# Antibody Fv variants against a Phage-Barnase-EndoU-ColicinE5/D-RelE-like nuclease 3 domain protein

The target is a Phage-Barnase-EndoU-ColicinE5/D-RelE-like nuclease 3 domain-containing protein from the bacterial candidate phyla, possibly represented here by a single domain.

Target sequence: MVLTMDVQIDIKEVTIEFNEEKNLLLKETRKISFDEIIEAIDKNQILDDIEHRDKKRYLQQKILVVRVKNYVYAILYVRDKKRGVIFLKTIYPSRVLTKKYIK

The site centers on a charged helix bearing Asp35, Glu39 and Lys43, and on the following loop, Asn44 to Ile46. It extends to the segments around Lys12 and Arg67. All structures and changes in binding described here are computed from predicted complexes, not measured.

Starting Fv: VH: QVQLVQSGAEVKKPGASVKVSCKASGYTFTNYNMNWMRQAPGQGLEWMGWINFNNGWTKYADKFQGRVTFTLDTSISTAYMELSRLRSDDTAVYYCARGDEERGYVPAYWGQGTLVTVSS VL: DVVMTQSPLSLPVTLGQPASISCRSSQSVLSQRGSTRLHWYLQKPGQSPQLLIYKASNRASGVPDRFSGSGSGTDFTLKISRVEAEDVGVYYCMQDRWNPDTFGQGTKLEIK

Co-folded model of the target and the binder:
């Protein structure tokens, strides 16, 4: 059982970036924003940090599993080790993950 | 409705260890980090660290690193703080506390406190 | 460590009069996304701390509207518009922007 990834995310020690236009779209269409996700990550509300299953198509992309209120989200991200940056690509609300973690 | 009930007061000699429990009720135990703070008599509050119950991650304040261990037993909704190699200046009331997303995860629910007295 | 400096350390107040407590941080407590990570607690005699204000200006549930918080950057103020007997205790500011979380030294409010 792998309990931790190579690098745990501590937002106080890395820079988070994302596309601002994507953030506005997420707020409007999914009622969730990168801002809310970043606050949850900062306070270590991370449930899991997993590799993308399709590595051929999504090289170096990872998924953060985060709880906000009564729902669970999958956040697609990439890490730029040279700049010390984590780039958040999108947020998926997940019924499957919500069922798994919210009882 | 949210309650954090801590174990009773303890008296210890220097060099010993103490383990304080914090039993949670009124919420899903694994949804929120547990924070630990302490307060020496007549003094202010000091943050010791937190534990994430879902993945076992911990963060300890540097001054306690190497002496403090946070653990949990999810089957009984209980968090533990163990402090080793006790000194007289570890005499304090120890608190567990948690936050929620509505308050930006700032600790809002506190246990009643556990007095640990370290004397020779 | 971020040092939180409160003023005054002792605050005797006449019942019904306003009170003001200052908190200054040794560096900015503004998060990357503009959230101010400065919070206020009240510890009444013999009790655990209770959250009054979070993120500089938001009152926690059940906190009377005579309590208000303000400030930005490194300078913050908690105000009580009319002090009541139940307001007696020690007030702490706290920051959780930087590791470790740190508290101010406390301001003891007493009725004259």
């Amino acid at each position: 059982m792998v309990l931790t990834m190579d690098v745990q995310i501590d937002i106080k020690e890395v820079t988070i970036e994302f596309n601002e236009e994507k953030n506005l779209l997420l707020k409007e269409t999914r009622k969730i924003s990168f801002d809310e996700i970043i606050e949850a990550i900062d306070k270590n509300q991370i449930l899991d940090d997993i590799e993308h299953r399709d590595k051929k198509r999504y090289l170096q992309q990872k998924i953060l599993v985060v709880r906000v209120k009564n729902y669970v989200y999958a956040i697609l991200y990439v890490r730029d080790k040279k700049r010390g940056v984590i780039f958040l690509k999108t947020i998926y609300p997940s019924r499957v993950l919500t069922k798994k973690y919210i009882k | 409705q949210v309650q954090l009930v801590q174990s009773g007061a303890e008296v210890k000699k220097p060099g010993a260890s103490v383990k304080v429990s914090c039993k949670a009720s009124g919420y899903t135990f694994t949804n929120y980090n547990m924070n630990w703070m302490r307060q020496a008599p007549g003094q202010g509050l000091e943050w010791m660290g937190w534990i994430n119950f879902n993945n076992g991650w911990t963060k300890y304040a540097d001054k306690f690193q190497g002496r403090v261990t946070f653990t949990l037993d999810t089957s009984i909704s209980t968090a533990y703080m163990e402090l080793s190699r006790l000194r007289s200046d570890d005499t304090a009331v120890y608190y567990c506390a948690r936050g929620d997303e509505e308050r930006g995860y700032v600790p809002a629910y506190w246990g009643q406190g556990t007095l640990v007295t370290v004397s020779s | 460590d971020v040092v939180m400096t409160q003023s005054p350390l002792s605050l005797p107040v006449t019942l019904g009069q306003p009170a003001s407590i200052s908190c200054r941080s040794s560096q900015s407590v503004l998060s990357q996304r503009g959230s101010t990570r400065l919070h206020w607690y009240l510890q009444k005699p013999g009790q655990s701390p209770q959250l009054l204000i979070y993120k500089a200006s938001n009152r926690a549930s059940g906190v009377p509207d005579r309590f208000s918080g303000s400030g930005s950057g490194t300078d913050f103020t908690l105000k009580i518009s009319r002090v009541e007997a139940e307001d007696v205790g020690v007030y702490y500011c706290m920051q959780d922007r930087w590791n470790p979380d740190t508290f101010g030294q406390g301001t003891k409010l007493e009725i004259k």

Binder residues carry the prefix VH or VL, and all others belong to the target. Numbering is sequential along each chain. Each step edits the best design so far, called the incumbent, and is compared with it.

## Step 1

VL glutamine 32 to isoleucine is combined with VL aspartate 96 to glutamate. The glutamine hydrogen-bonds to the backbone of Val14 and Ile16. The aspartate forms a salt bridge with Lys43 and bonds to Lys12 through its own backbone.

The variant ranks far worse. It cannot be placed reliably on the target. Isoleucine cannot make the amide's hydrogen bonds and glutamate may overreach its partner, so either edit could be responsible.

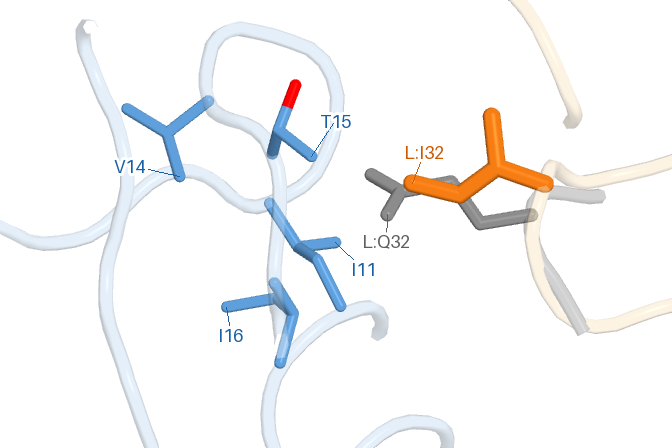
VL glutamine 32 (gray) to isoleucine (orange), laid onto the incumbent's pose, with target Val14, Thr15 and Ile16 in blue. In every panel, a dashed line is a polar contact in that particular model; the text counts only contacts that most of the models share.

## Step 2

The edit is VL arginine 33 to isoleucine, in CDR-L1. The arginine lies against Phe18 and Ile38 and forms salt bridges with Glu20 and Asp35.

The modelled interface improves, and this variant becomes the incumbent. Isoleucine gives up the salt bridges and rests on Asp35 and Ile38. A compact hydrophobic group probably suits this helix face better than a flexible charged one.

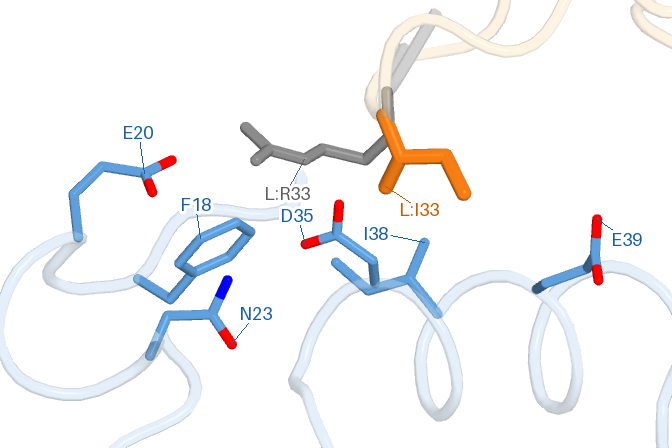
VL arginine 33 to isoleucine, with target Phe18, Glu20, Asp35 and Ile38.

## Step 3

In CDR-H2, VH tryptophan 57 to phenylalanine shrinks a ring that contacts Gln8 and Ile46.

The ranking is essentially unchanged, and the incumbent stays. Phenylalanine sits against Val7 and Gln8, suggesting that either aromatic ring supplies comparable packing.

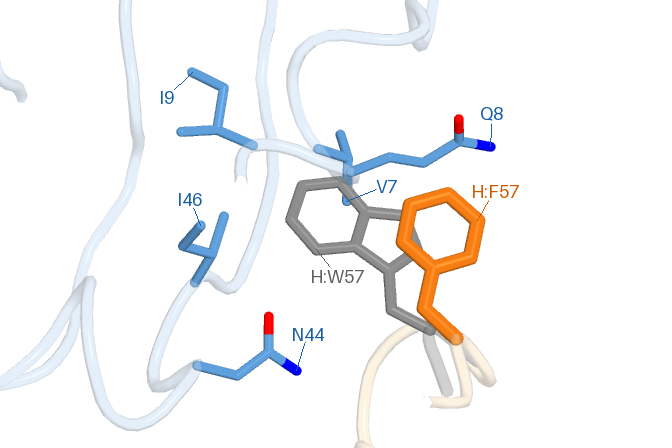
VH tryptophan 57 to phenylalanine, near target Val7, Gln8 and Ile46.

## Step 4

CDR-H1 receives VH threonine 30 to glutamine and VH tyrosine 32 to histidine. The threonine has no persistent contact, while the tyrosine leans on Arg67.

The pair is computed to be favorable and is carried forward. VH Gln30 only grazes Lys103, as VH His32 does Arg67. VH Thr28 now meets Lys103, and VH Glu101 trades its hydrogen bond to the Lys69 backbone for a salt bridge with Arg67. The benefit may therefore be indirect, and neither edit can be credited alone.

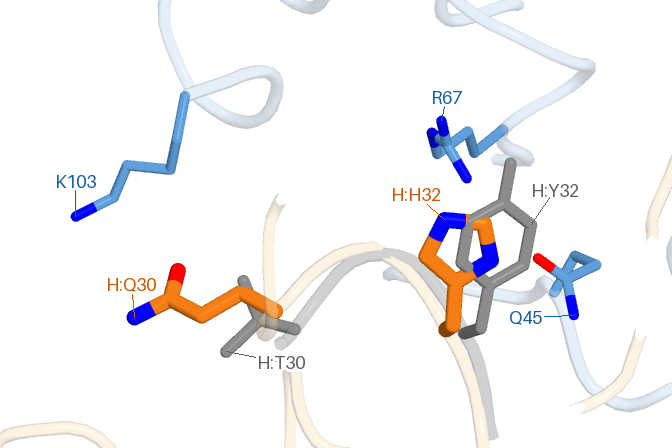
VH threonine 30 to glutamine and VH tyrosine 32 to histidine, with target Gln45, Arg67 and Lys103.

## Step 5

VH asparagine 31 to glutamine accompanies VH tryptophan 50 to serine. The asparagine's backbone hydrogen-bonds to Arg67, and the tryptophan covers Asn44.

This variant ranks worse. Glutamine contacts Arg67 without that bond, serine scarcely reaches Asn44, and the salt bridges from VH Glu101 to Arg67 and VH Glu102 to Lys69 disappear. New hydrogen bonds to the backbone of Leu47 and Lys69 apparently do not compensate.

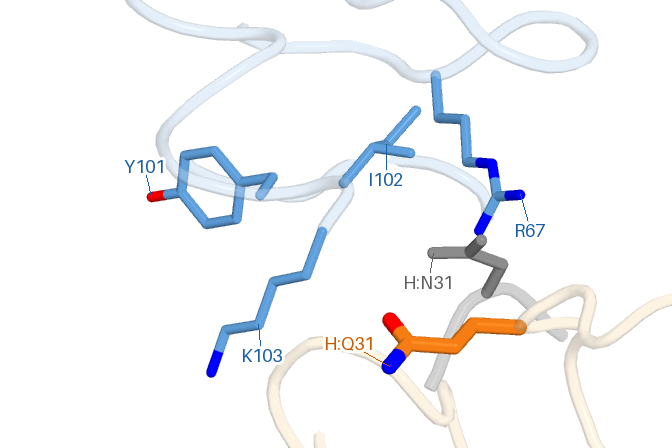
VH asparagine 31 to glutamine, beside target Arg67, Ile102 and Lys103.

## Step 6

The edits are VH threonine 28 to leucine and VL aspartate 96 to glycine. The threonine touches Lys103, and the aspartate, in CDR-L3, engages Lys12 and Lys43.

The modelled interface deteriorates. Leucine finds no lasting partner, and glycine keeps the backbone bond to Lys12 but cannot pair with Lys43. These losses may explain why the Fv shifts, parting VH Trp50 from Asn44 and bringing VH Lys59 to Glu13.

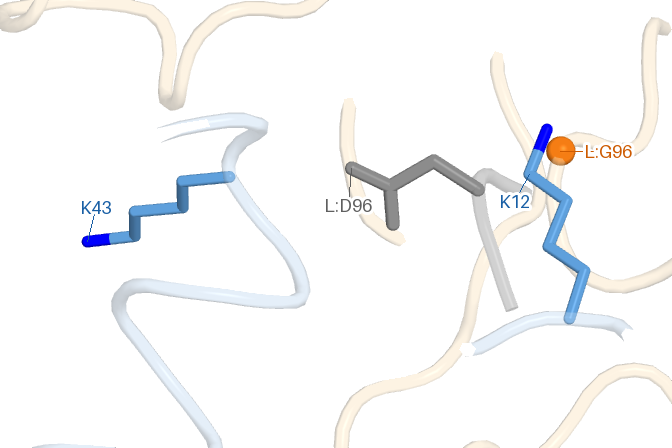
VL aspartate 96 to glycine, with target Lys12 and Lys43.

## Step 7

VH glutamate 101 to glutamine and VL aspartate 96 to proline replace the salt-bridge partners of Arg67 and Lys43, respectively.

The combination is computed to be strongly unfavorable. In a shifted pose, glutamine only brushes Gln45, although proline retains the backbone bond to Lys12. Removing both negative charges likely costs the Fv its complementarity to these basic residues.

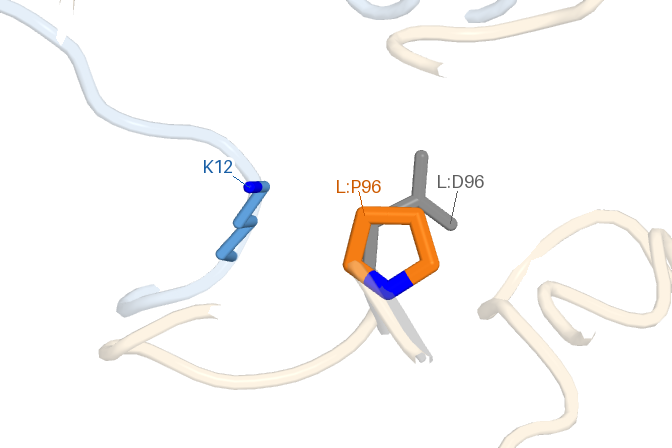
VL aspartate 96 to proline near target Lys12, with the incumbent laid onto the new pose.

## Step 8

VH asparagine 52 to leucine is paired with VH glutamate 101 to tryptophan. The asparagine, in CDR-H2, sits against Asn44 and hydrogen-bonds to the backbone of Asn44 and Ile46. The glutamate pairs with Arg67.

The result ranks far worse, and no dependable pose emerges. Both edits put hydrophobic bulk where polar groups had specific partners, which plausibly accounts for the drop.

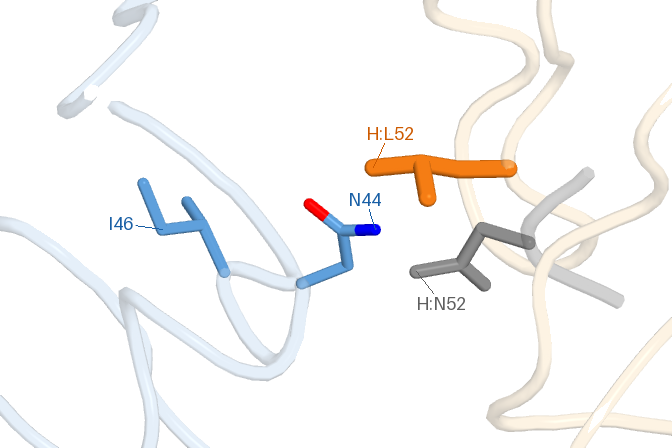
VH asparagine 52 to leucine, with target Asn44 and Ile46.

## Step 9

VH asparagine 52 to tyrosine alters the same partner of Asn44 and Ile46, this time alone.

The modelled interface deteriorates sharply, leaving the placement of the Fv uncertain. An edit here is thus enough to disrupt the prediction. A small amide probably fits against the target backbone where a ring cannot, even one bearing a hydroxyl.

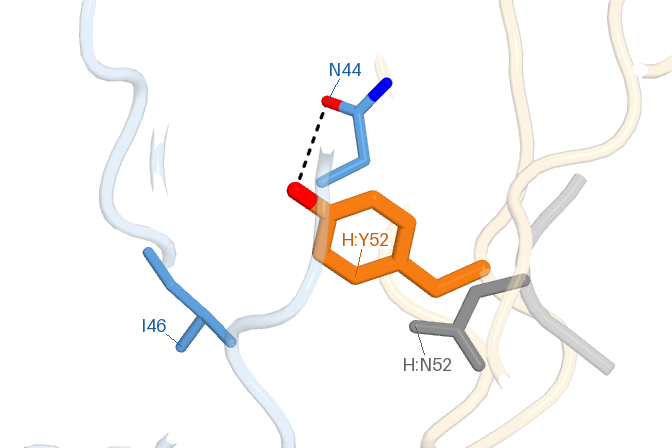
VH asparagine 52 to tyrosine, with target Asn44 and Ile46.

## Step 10

In CDR-H3, VH glycine 104 to arginine adds a side chain at a position in marginal contact with Glu39 and Lys43.

The variant ranks far worse. Arginine makes no stable contact, and the Fv moves, losing CDR-H1 interactions with Asn44, Arg67 and Lys103. The loop may need glycine's small size or its backbone flexibility.

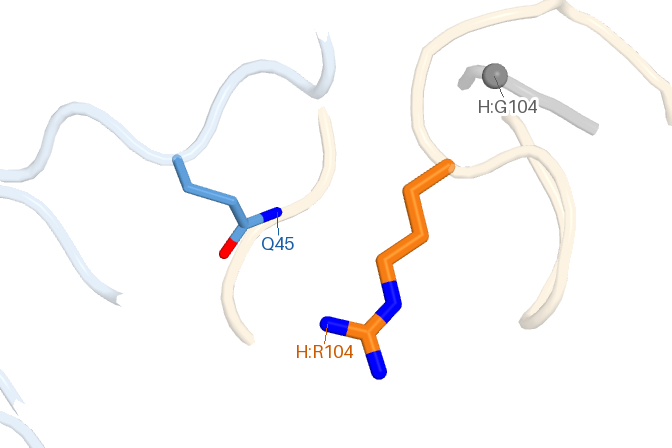
VH glycine 104 to arginine near target Gln45, with the incumbent laid onto the new pose.

## Step 11

VH asparagine 31 to lysine comes with VL lysine 55 to aspartate. The asparagine bonds to Arg67 through its backbone, and the CDR-L2 lysine forms a salt bridge with Glu39.

These edits are computed to be unfavorable. The pose changes, with VH Lys31 skimming Asn44, Gln45 and Arg67, and VL Asp55 disengaged. Each new residue has the same charge as that position's former partner, so repulsion could contribute at either.

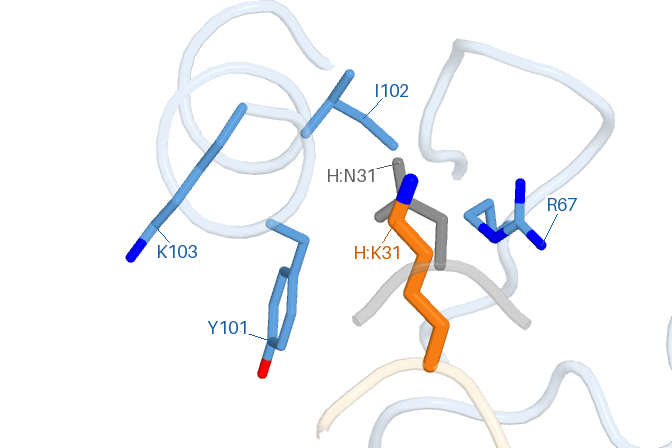
VH asparagine 31 to lysine, beside target Arg67, Ile102 and Lys103.

## Step 12

This step combines VH asparagine 55 to tyrosine with VL aspartate 101 to serine. The asparagine hydrogen-bonds to the Ile46 backbone, and the aspartate lightly contacts Lys12 and Lys43.

The modelled interface deteriorates greatly. Tyrosine lies against Leu3, Leu47 and Tyr101, while serine has no regular partner. VH Asn33 and VH Asn52 lose their bonds to the backbone of Asn44 and Ile46, respectively. The ring may displace its neighbors, or the lost charge near the lysines may matter.

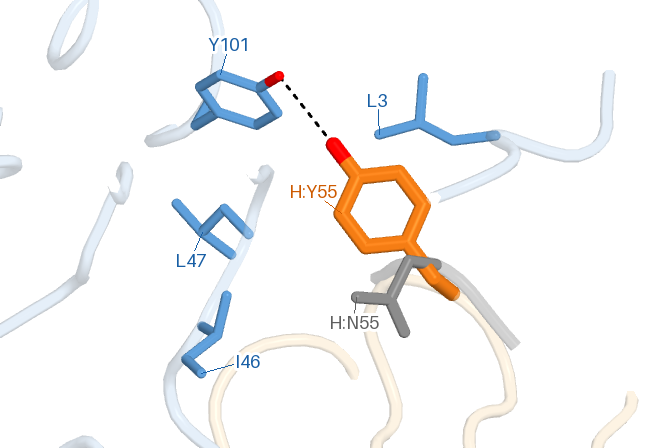
VH asparagine 55 to tyrosine, among target Leu3, Ile46, Leu47 and Tyr101.

## Step 13

VH tyrosine 105 to serine is joined by VL tryptophan 98 to tyrosine. The CDR-H3 tyrosine spans Glu39, Ala40, Lys43 and Gln45, whereas the tryptophan just reaches Lys12.

The pair ranks worse. The Fv shifts, and serine makes only glancing contact with Asp42, Lys43 and Asn44. VL Tyr98 grazes Lys12 like its predecessor, so lost packing on the helix is the likelier cause, though it is not tested alone.

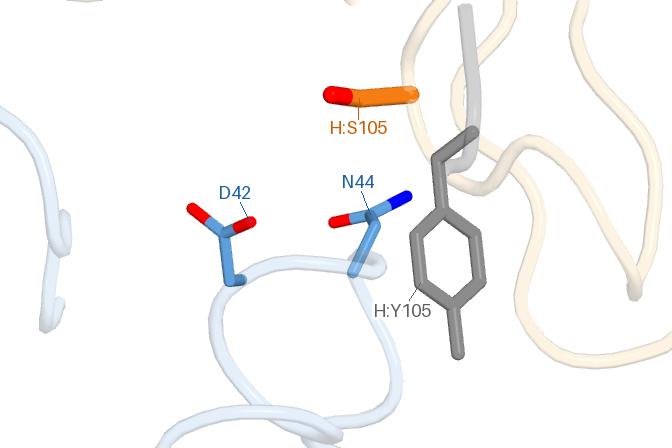
VH tyrosine 105 to serine near target Asp42 and Asn44, with the incumbent laid onto the new pose.

## Step 14

The edits are VH asparagine 55 to valine and VH glycine 99 to glutamate. The asparagine bonds to the Ile46 backbone, and the CDR-H3 glycine has no consistent contact.

The variant ranks better and becomes the incumbent. Valine nestles against Met1 and Leu47, and glutamate hydrogen-bonds to Gln45. Arg67 exchanges its salt bridge with VH Glu101 for hydrogen bonds with VH Asn33 and VH Asn54, while VH Asn52 releases Ile46. Compact hydrophobic packing and the new polar contacts appear to outweigh the losses, but each edit's share is unknown.

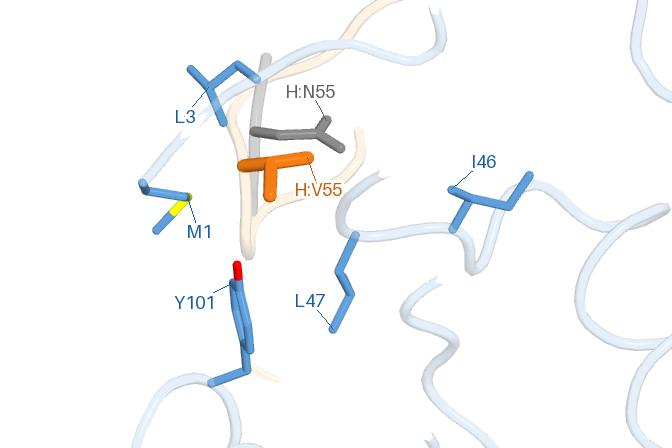
VH asparagine 55 to valine, among target Met1, Leu3, Ile46 and Leu47.

## Step 15

VH asparagine 52 to serine is combined with VL serine 35 to arginine. The asparagine still bonds to the Asn44 backbone, and the CDR-L1 serine lies at the edge of Glu39.

The outcome is computed to be unfavorable. VL Arg35 gains a salt bridge with Glu39, but VH Ser52 loses hold of the target, VH Asn54 loses its bond to Arg67, and VL Trp98 leaves Glu13. Serine is probably too short to replace the amide.

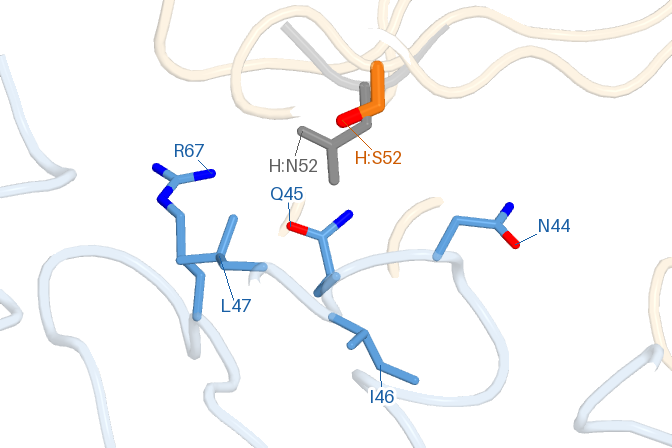
VH asparagine 52 to serine, with target Asn44, Ile46 and Arg67.

## The resulting design and the target's preferences

The best design is that of step 14, which ranks far better than the start and has a confidently predicted interface. It carries VL Ile33 together with VH Gln30, VH His32, VH Val55 and VH Glu99.

Final Fv: VH: QVQLVQSGAEVKKPGASVKVSCKASGYTFQNHNMNWMRQAPGQGLEWMGWINFNVGWTKYADKFQGRVTFTLDTSISTAYMELSRLRSDDTAVYYCAREDEERGYVPAYWGQGTLVTVSS VL: DVVMTQSPLSLPVTLGQPASISCRSSQSVLSQIGSTRLHWYLQKPGQSPQLLIYKASNRASGVPDRFSGSGSGTDFTLKISRVEAEDVGVYYCMQDRWNPDTFGQGTKLEIK

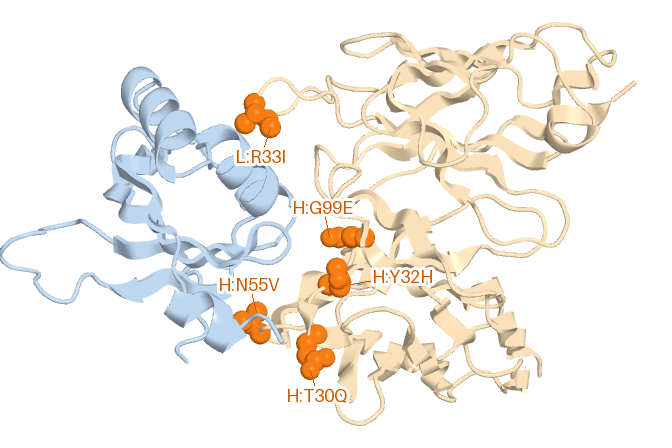
The final complex, with the target in pale blue, the binder in pale orange and side chains that differ from the start as orange spheres.

The predictions favor amides against the target's exposed backbone: VH Asn33 and VH Asn52 at Asn44, and VL Gln32 at Val14 and Ile16. The evidence is strongest for VH Asn52, since every variant replacing it ranks lower. They also favor aromatic packing from VH Trp50 and VH Tyr105, and compact hydrophobic residues at VL 33 and probably VH 55. At VH 57, tryptophan and phenylalanine rank alike.

The preferred charges complement the site, with VL Asp96 facing Lys43, VL Asp101 facing Lys12, VH Glu102 facing Lys69, and VL Arg37 and VL Lys55 facing Glu39. VH Glu99 adds a hydrogen bond to Gln45. More salt bridges do not by themselves ensure a better rank.

The predictions argue against a large side chain at VH Gly104 or VH Asn52. With less certainty, because those edits come in pairs, they also argue against trimming VH Trp50 or VH Tyr105 to serine and against removing or reversing the charges that face Lys43 and Glu39.